# A nanobody interface with a Thermosipho tRNA synthetase RNA-binding protein

The target was the tRNA synthetase RNA-binding protein from Thermosipho: MRLDKFLKETRIIKRRTIAQQLAKNGKIIRNNIALKPASEIRSGDELELFLRSRFLKIRVLSEKEYEVIEEKKIWGG

The starting nanobody (VHH), numbered sequentially along its chain, was: QLQLVESGGGLVQAGGSMRLSCAASRNIANFALGWHRQAPGKQRELVAKIIFTSPDYADSVKGRFTISRDNTKNTVYLQMNSLKVEDTAVYYCAAFEPSRVLDYWGQGTQVTVSS

Folding the sequences together gives this model.
Amino acid sequence: MRLDKFLKETRIIKRRTIAQQLAKNGKIIRNNIALKPASEIRSGDELELFLRSRFLKIRVLSEKEYEVIEEKKIWGG
Amino acid sequence: QLQLVESGGGLVQAGGSMRLSCAASRNIANFALGWHRQAPGKQRELVAKIIFTSPDYADSVKGRFTISRDNTKNTVYLQMNSLKVEDTAVYYCAAFEPSRVLDYWGQGTQVTVSS
């Protein structure tokens, strides 16, 4: 599944266009590599997400499911 | 386990420019990097941050300040142009290590803008 669709379908990001912008801006990382909106997401992937005021580390379970590994409020924005 | 050392602060006249540097003691390529400032009697505020090649700025500094990084030198910079008296503050370098979910802070460098 595309990263941007995954983020919208899981409701991590409400709008797909916002998910695309975050990925384009290097805010979504897998294995120390910034992902693109079209990057393929698979079960077992661990993603690091730099959201506006917080950091999430998640594990992808399916196309519509994930678990939160870590969450931290970081610098405001 | 990560040390951040700021340099480049000092006294500058309003309208002038100044460049701050922050040297890290080890590789920071996958870290979020930022500059914060704290003026006397005020809360510390984020000025700029950069994740990979994507910077973000506080509204008060947009168009005047530029954050950049040189990963080969483990260094992050803040170029400050068109300085105003209200930019007077202690400026702190910050780093966030996503793998450990840890923040690191420098000791700060004073920037004083005189009219």

All structures were modelled, and calculation rather than experiment decided whether a substitution strengthened binding, weakened it or left it alone.

## Small residues beside the target's Trp75

The first mutant changed the binder's Gly34 to Pro in CDR1, where the glycine had only grazed the target's Trp75. Predicted affinity decreased, and no reliable bound arrangement emerged. Proline restricts the backbone and removes its amide hydrogen, so it may have distorted the nanobody as well as crowding the tryptophan.

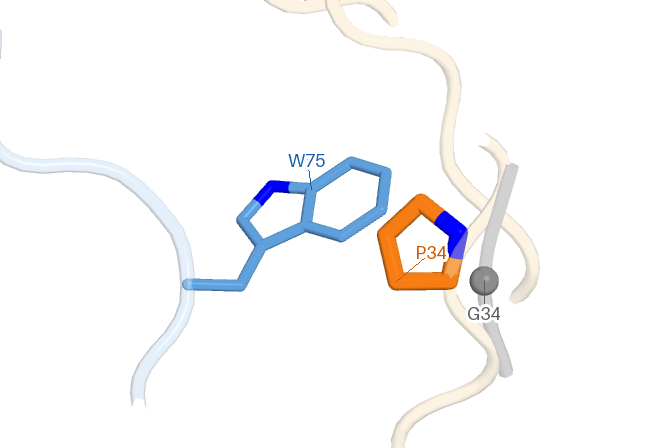
Gly34 to Pro is overlaid on the earlier design's pose, with the old residue gray, the new side chain orange and the target's Trp75 blue. Each close-up shows one of several predicted models, with close polar atoms joined by dashes; the text counts only contacts that most of the models share.

The next mutant, again made from the starting design, took the same Gly34 to Leu. This too was disfavored by the calculation, which could not place the binder with confidence. Leucine lacks proline's backbone constraints, so the two results together suggested a shortage of room.

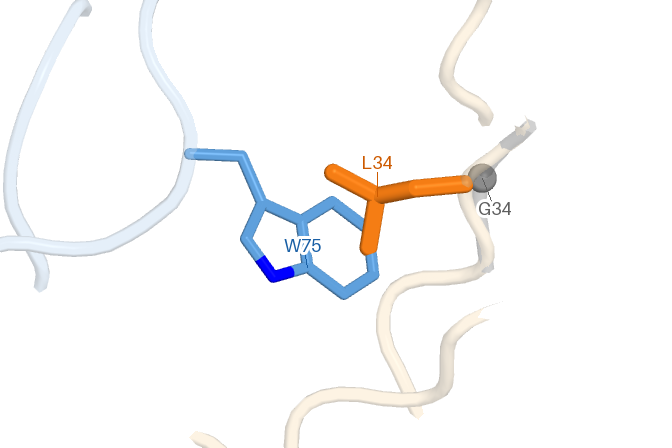
Gly34 to Leu is laid onto the earlier pose beside the target's Trp75.

In the binder's CDR3, Ala95 to Arg altered another residue that just brushed the target's Trp75. Predicted affinity fell, and the geometry of the complex became uncertain. A long, charged side chain was probably hard to accommodate in place of a methyl group.

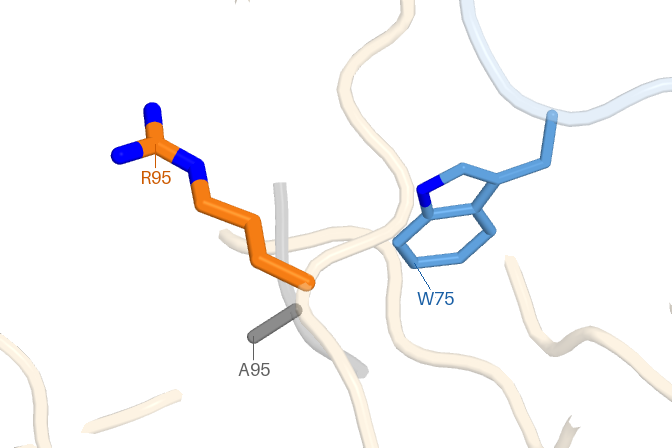
Ala95 to Arg is superimposed on the earlier pose, with the target's Trp75.

## CDR3 and the surface around the target's Phe50 and Phe55

Pro98 to Tyr replaced a binder residue that rested on the target's strand residues Glu48, Phe50 and Phe55. The calculation disfavored the mutant and gave no dependable pose. Aromatic neighbors can suit tyrosine, but its large, rigid ring may not have fitted where the compact proline lay.

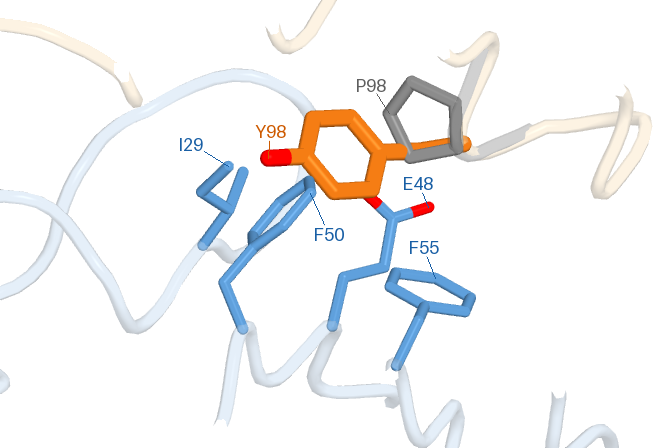
Pro98 to Tyr is overlaid on the earlier pose near the target's Ile29, Glu48, Phe50 and Phe55.

The binder's Phe96 lay among the target's Phe50, Phe55, Lys72, Ile74 and Trp75. Changing Phe96 to Ile decreased predicted affinity and left the binding mode unresolved. Isoleucine kept the hydrophobic character, but its short, branched shape presumably could not span this largely aromatic patch as a flat ring did.

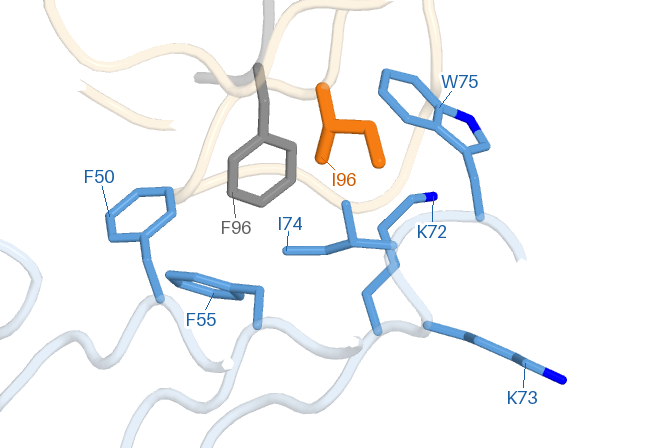
Phe96 to Ile is shown among the target's Phe50, Phe55, Lys72, Lys73, Ile74 and Trp75.

Pro98 to Gln returned to the binder's contact with the target's Glu48, Phe50 and Phe55. Predicted affinity was essentially unchanged, and proline was retained. Glutamine packed against the same residues and added a hydrogen bond to Glu48. The position therefore tolerated a slender, flexible side chain, although the new bond may only have repaid the cost of displacing water and giving up proline's rigidity.

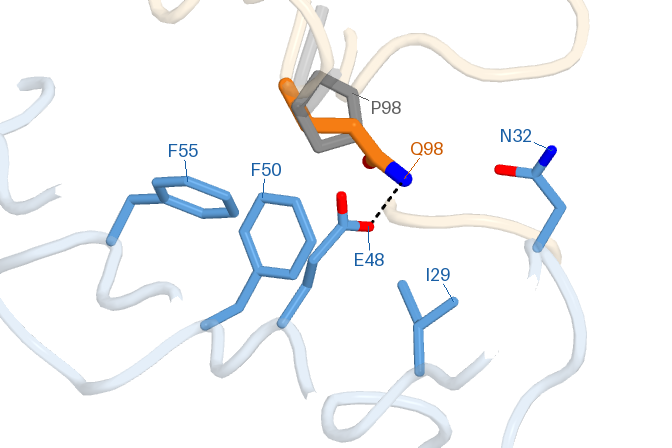
Pro98 to Gln appears with the target's Ile29, Asn32, Glu48, Phe50 and Phe55.

Phe96 to Met put a flexible side chain where the binder's ring had met the target's Phe50, Phe55, Trp75 and their neighbors. The substitution was disfavored, and the modelling settled on no clear complex. Methionine adapts to many hydrophobic pockets, but here it apparently could not stand in for an aromatic face.

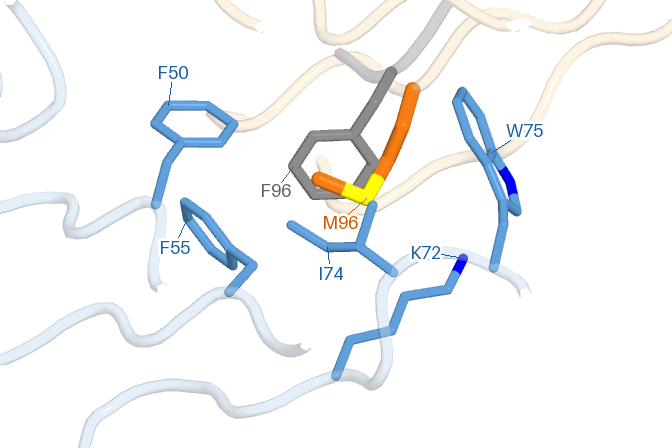
Phe96 to Met is drawn with the target's Phe50, Phe55, Lys72, Ile74 and Trp75.

Phe96 to Leu offered the same target patch a side chain that branches at the same carbon as phenylalanine. Again predicted affinity decreased, with no trustworthy pose. Taken with isoleucine and methionine, this implied that hydrophobicity alone was insufficient.

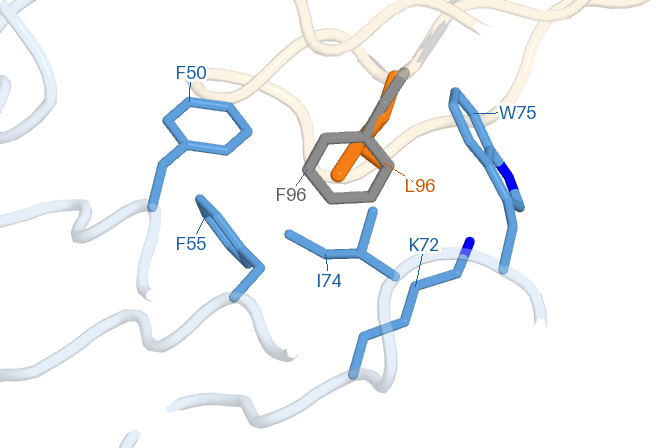
The target's Phe50, Phe55, Lys72, Ile74 and Trp75 are shown around Phe96 to Leu.

## Charged and nonpolar neighbors of the target's Trp75

In CDR2, Lys49 to Arg changed a binder side chain that lay against the target's Trp75. The calculation showed no real preference, so lysine stayed. Arginine preserved the packing and made a hydrogen bond to the backbone of the target's Arg52, but its positive charge came close to the target's Lys27. The attraction and repulsion may have cancelled.

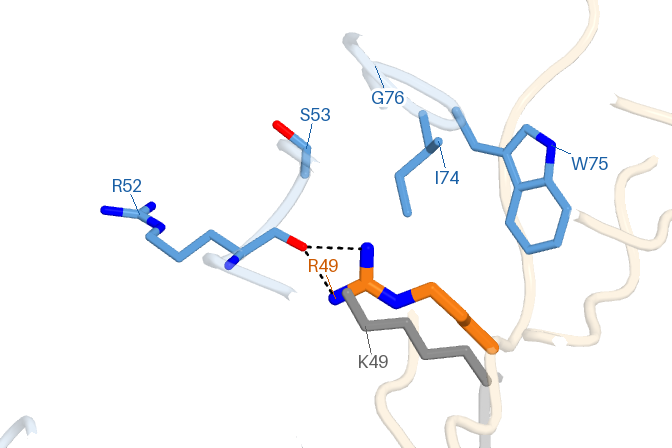
Lys49 to Arg is shown with the target's Arg52, Ser53, Ile74, Trp75 and Gly76.

Asp103 to Gln neutralized a CDR3 residue that formed a salt bridge with the target's Lys72 and a hydrogen bond to its Trp75. Predicted affinity held about level, and aspartate was kept. Glutamine exchanged those polar interactions for packing against the target's Lys72 and Ile74, while the binder's Phe96 lost touch with Lys72. Salt bridges near solvent often contribute little net energy, which could explain why this one was replaceable.

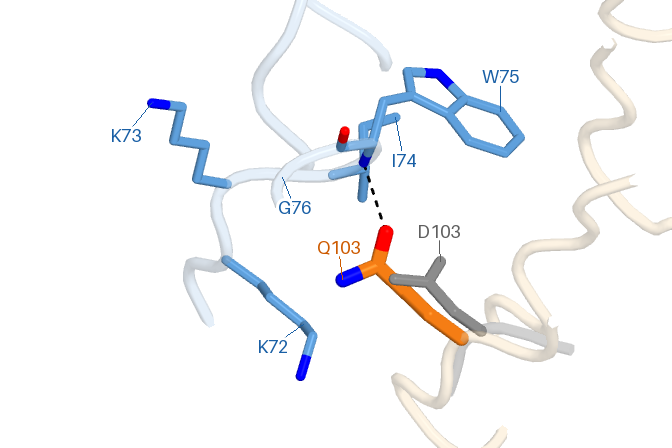
Asp103 to Gln appears beside the target's segment from Lys72 to Gly76.

Phe96 to Trp enlarged the binder's ring amid the target's Phe50, Phe55, Lys72, Ile74 and Trp75. Predicted affinity decreased, and no convincing complex was obtained. Since both aliphatic replacements and a larger aromatic one had been disfavored, the site seemed to select for the particular size and shape of phenylalanine.

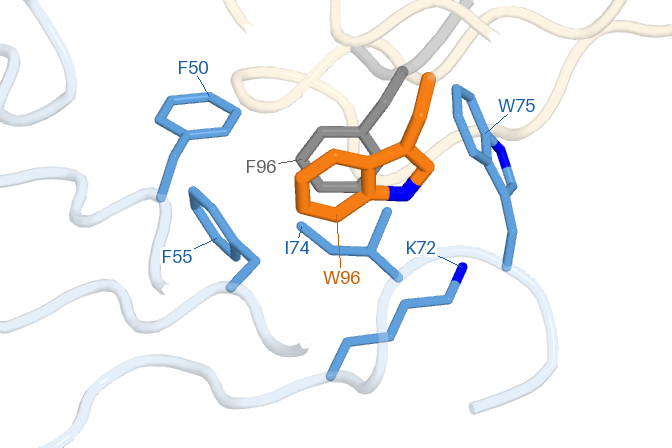
Phe96 to Trp is displayed with the target's Phe50, Phe55, Lys72, Ile74 and Trp75.

Gly34 to Val introduced a side chain shorter than leucine at the binder's glancing contact with the target's Trp75. The calculation disfavored it and left the binder's placement in doubt. Even valine appeared too large, suggesting that glycine mattered for the space it left or the backbone shape it allowed.

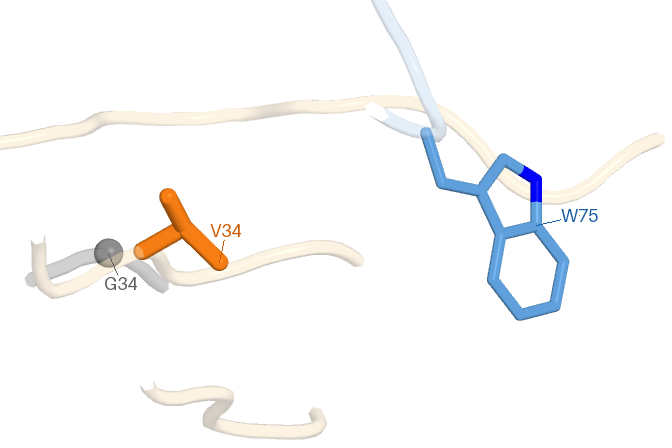
Gly34 to Val is shown next to the target's Trp75.

## Loop positions facing the target's Glu48, Ile29 and Phe55

Ser99 to Tyr changed a CDR3 residue that made only marginal contact with the target's Glu48 and Lys57. Predicted affinity increased greatly, and the mutant became the best design so far.

The tyrosine itself had no persistent contact with the target. Elsewhere, the backbone of the binder's Ala95 gained a hydrogen bond to the target's Trp75. The binder's Asp103 packed against the target's Lys72 and shifted its hydrogen bond with Trp75 to that residue's backbone, while the binder's Ala32 lost contact with the target's Phe50. Tyrosine may have acted indirectly by settling the conformation of CDR3, but the contacts did not fully explain so large a gain.

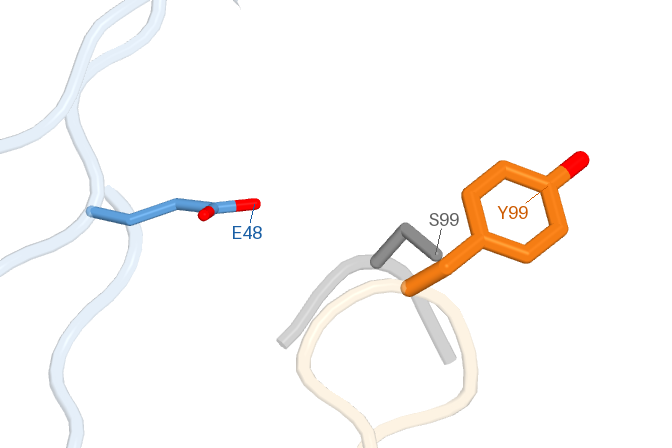
Ser99 to Tyr is drawn with the target's Glu48.

With Tyr99 in place, Phe52 to Leu altered a CDR2 residue that packed against the target's Ile29 and Ala34. The calculation favored this substitution, and it was carried forward. Leucine kept those contacts and also reached the target's Ile33. In addition, the binder's Ala32 regained the target's Phe50, and the binder's Asp103 met the target's Ile74. A branched aliphatic side chain probably matched this small aliphatic patch more closely than a flat ring.

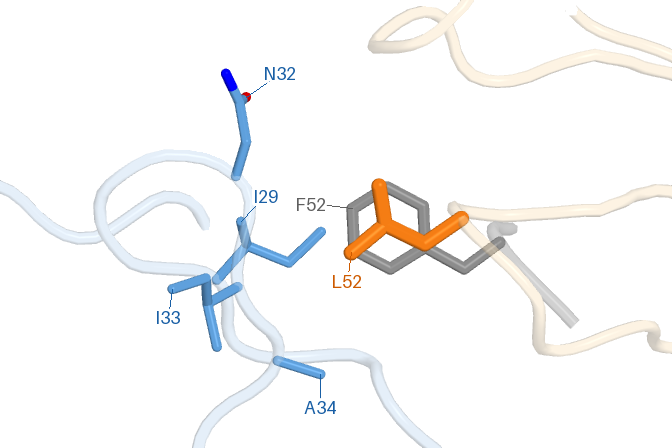
Phe52 to Leu is shown with the target's Ile29, Asn32, Ile33 and Ala34.

In the best design so far, now carrying Tyr99 and Leu52, the binder's Pro98 leaned on the target's Phe55. Changing Pro98 to Phe decreased predicted affinity sharply, and no well-defined pose remained. The result echoed tyrosine at this position. Because glutamine had been tolerated, rigid aromatic bulk was a likelier cause than the loss of proline itself.

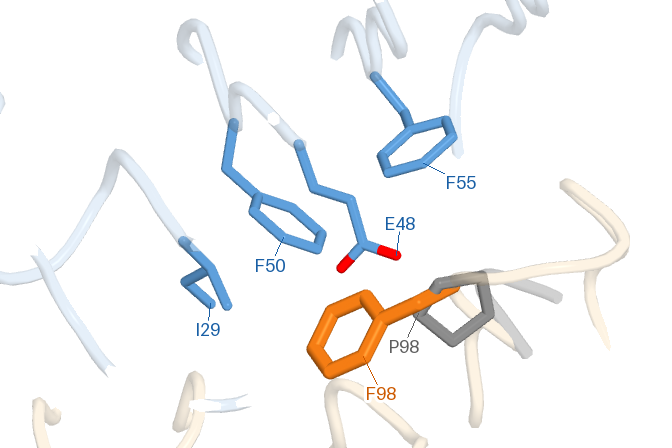
Pro98 to Phe is laid onto the earlier pose with the target's Ile29, Glu48, Phe50 and Phe55.

## The region around the target's Phe50 and Trp75

Ala32 to Leu lengthened a CDR1 side chain that by then touched the target's Phe50 and Trp75. Predicted affinity increased, making this mutant the best design so far. Leucine retained those partners and extended to the target's Ile74, which the binder's Asp103 no longer contacted. The binder's Pro98 also recovered its packing against the target's Phe50. The larger side chain plausibly filled hydrophobic space that alanine had left open.

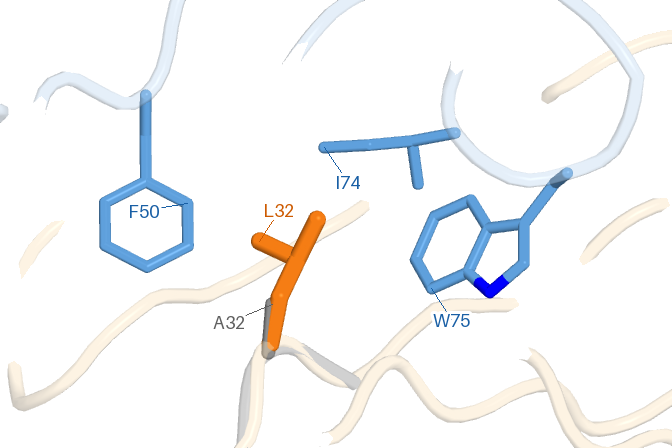
Ala32 to Leu appears with the target's Phe50, Ile74 and Trp75.

On the design containing Leu32, Gly34 to Trp placed the largest side chain where the binder had scarcely reached the target's Trp75. It was strongly disfavored by the calculation, which found no credible way to seat the binder. Like proline, leucine and valine before it, tryptophan probably took up space needed for the partners to meet. The room available at binder position 32 did not seem to extend to position 34.

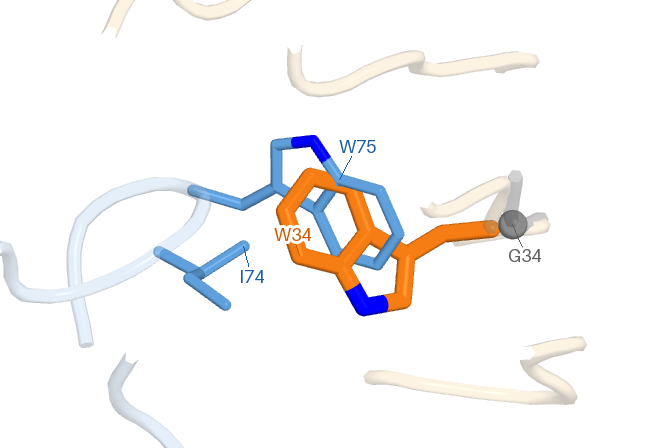
Gly34 to Trp is overlaid on the earlier pose beside the target's Ile74 and Trp75.

Ala95 to Ile changed the binder residue whose backbone now formed a hydrogen bond to the target's Trp75. A large decrease in predicted affinity followed. The hydrogen bond disappeared, leaving only a faint contact with the tryptophan. In CDR2, Ile51 gained contact with the target's Lys27, while Leu52 parted from the target's Ile33. Together with the arginine mutant, this suggested that bulk at position 95 disturbed the seating of the binder's main chain.

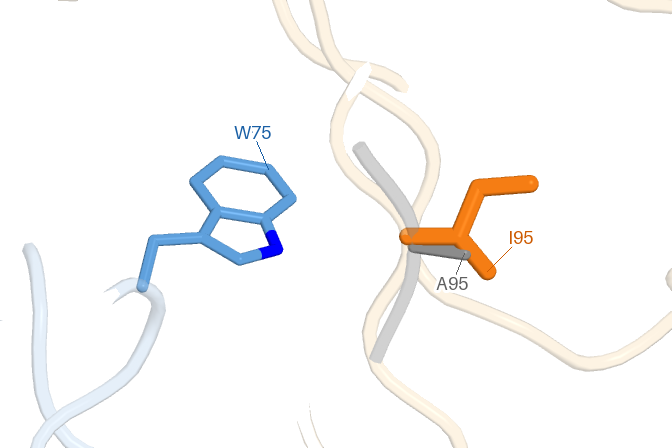
Ala95 to Ile is shown with the target's Trp75.

## CDR2 and the target's Lys27

Asp56 to Thr removed the charge from a CDR2 residue that formed a salt bridge with the target's Lys27. Predicted affinity decreased, and aspartate was retained. Threonine still hydrogen-bonded to the lysine, and new contacts joined the binder's Leu46, Lys49 and Ser54 to the target's Gly76, Trp75 backbone and Gly26, respectively. However, the binder's Ala95 and Asp103 lost their hydrogen bonds to Trp75, and its Leu32 no longer reached the target's Ile74. The charge pair may have helped to hold the wider interface in register.

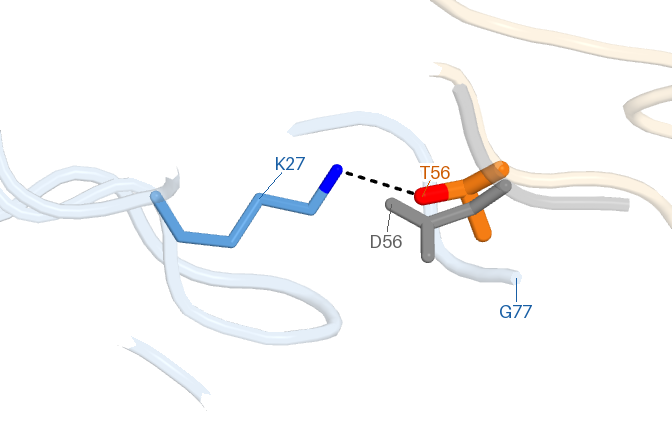
Asp56 to Thr is drawn with the target's Lys27 and Gly77.

## The interface as a whole

The best design overall combined Ser99 to Tyr, Phe52 to Leu and Ala32 to Leu, and its predicted affinity was far above that of the start. Its sequence was: QLQLVESGGGLVQAGGSMRLSCAASRNIANFLLGWHRQAPGKQRELVAKIILTSPDYADSVKGRFTISRDNTKNTVYLQMNSLKVEDTAVYYCAAFEPYRVLDYWGQGTQVTVSS

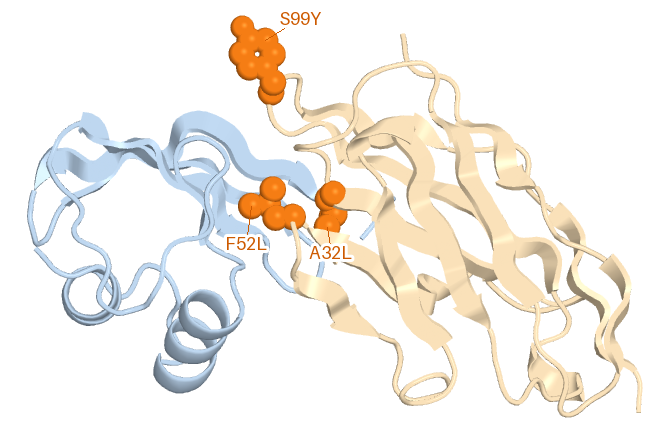
The final complex is shown with the target pale blue, the binder pale orange and the side chains that differ from the start as orange spheres.

In this confidently modelled complex, recognition centered on the target's Phe50, Phe55, Ile74 and Trp75. The tryptophan lay against the binder's framework residues His36, Leu46 and Trp105, together with its Leu32, Lys49, Ala94, Phe96 and Asp103, and was hydrogen-bonded to Asp103 and the Ala95 backbone.

The predictions favored hydrophobic binder side chains matched in size to each site: phenylalanine at 96, leucine at 32 on the same patch, and leucine at 52 against the target's Ile29, Ile33 and Ala34. They strongly favored tyrosine at binder position 99, apparently for an indirect role. Among the binder's charged residues, Asp56 was preferred to threonine opposite the target's Lys27, whereas Asp103 could become glutamine and Lys49 arginine with little computed effect.

The predictions argued against replacing the binder's Gly34, enlarging Ala95, or exchanging Phe96 for either an aliphatic residue or tryptophan. At position 98 they accepted proline or glutamine and disfavored aromatic rings. Overall, they favored a binder that covered the target's hydrophobic surface closely while keeping positions 34 and 95 small beside the target's Trp75.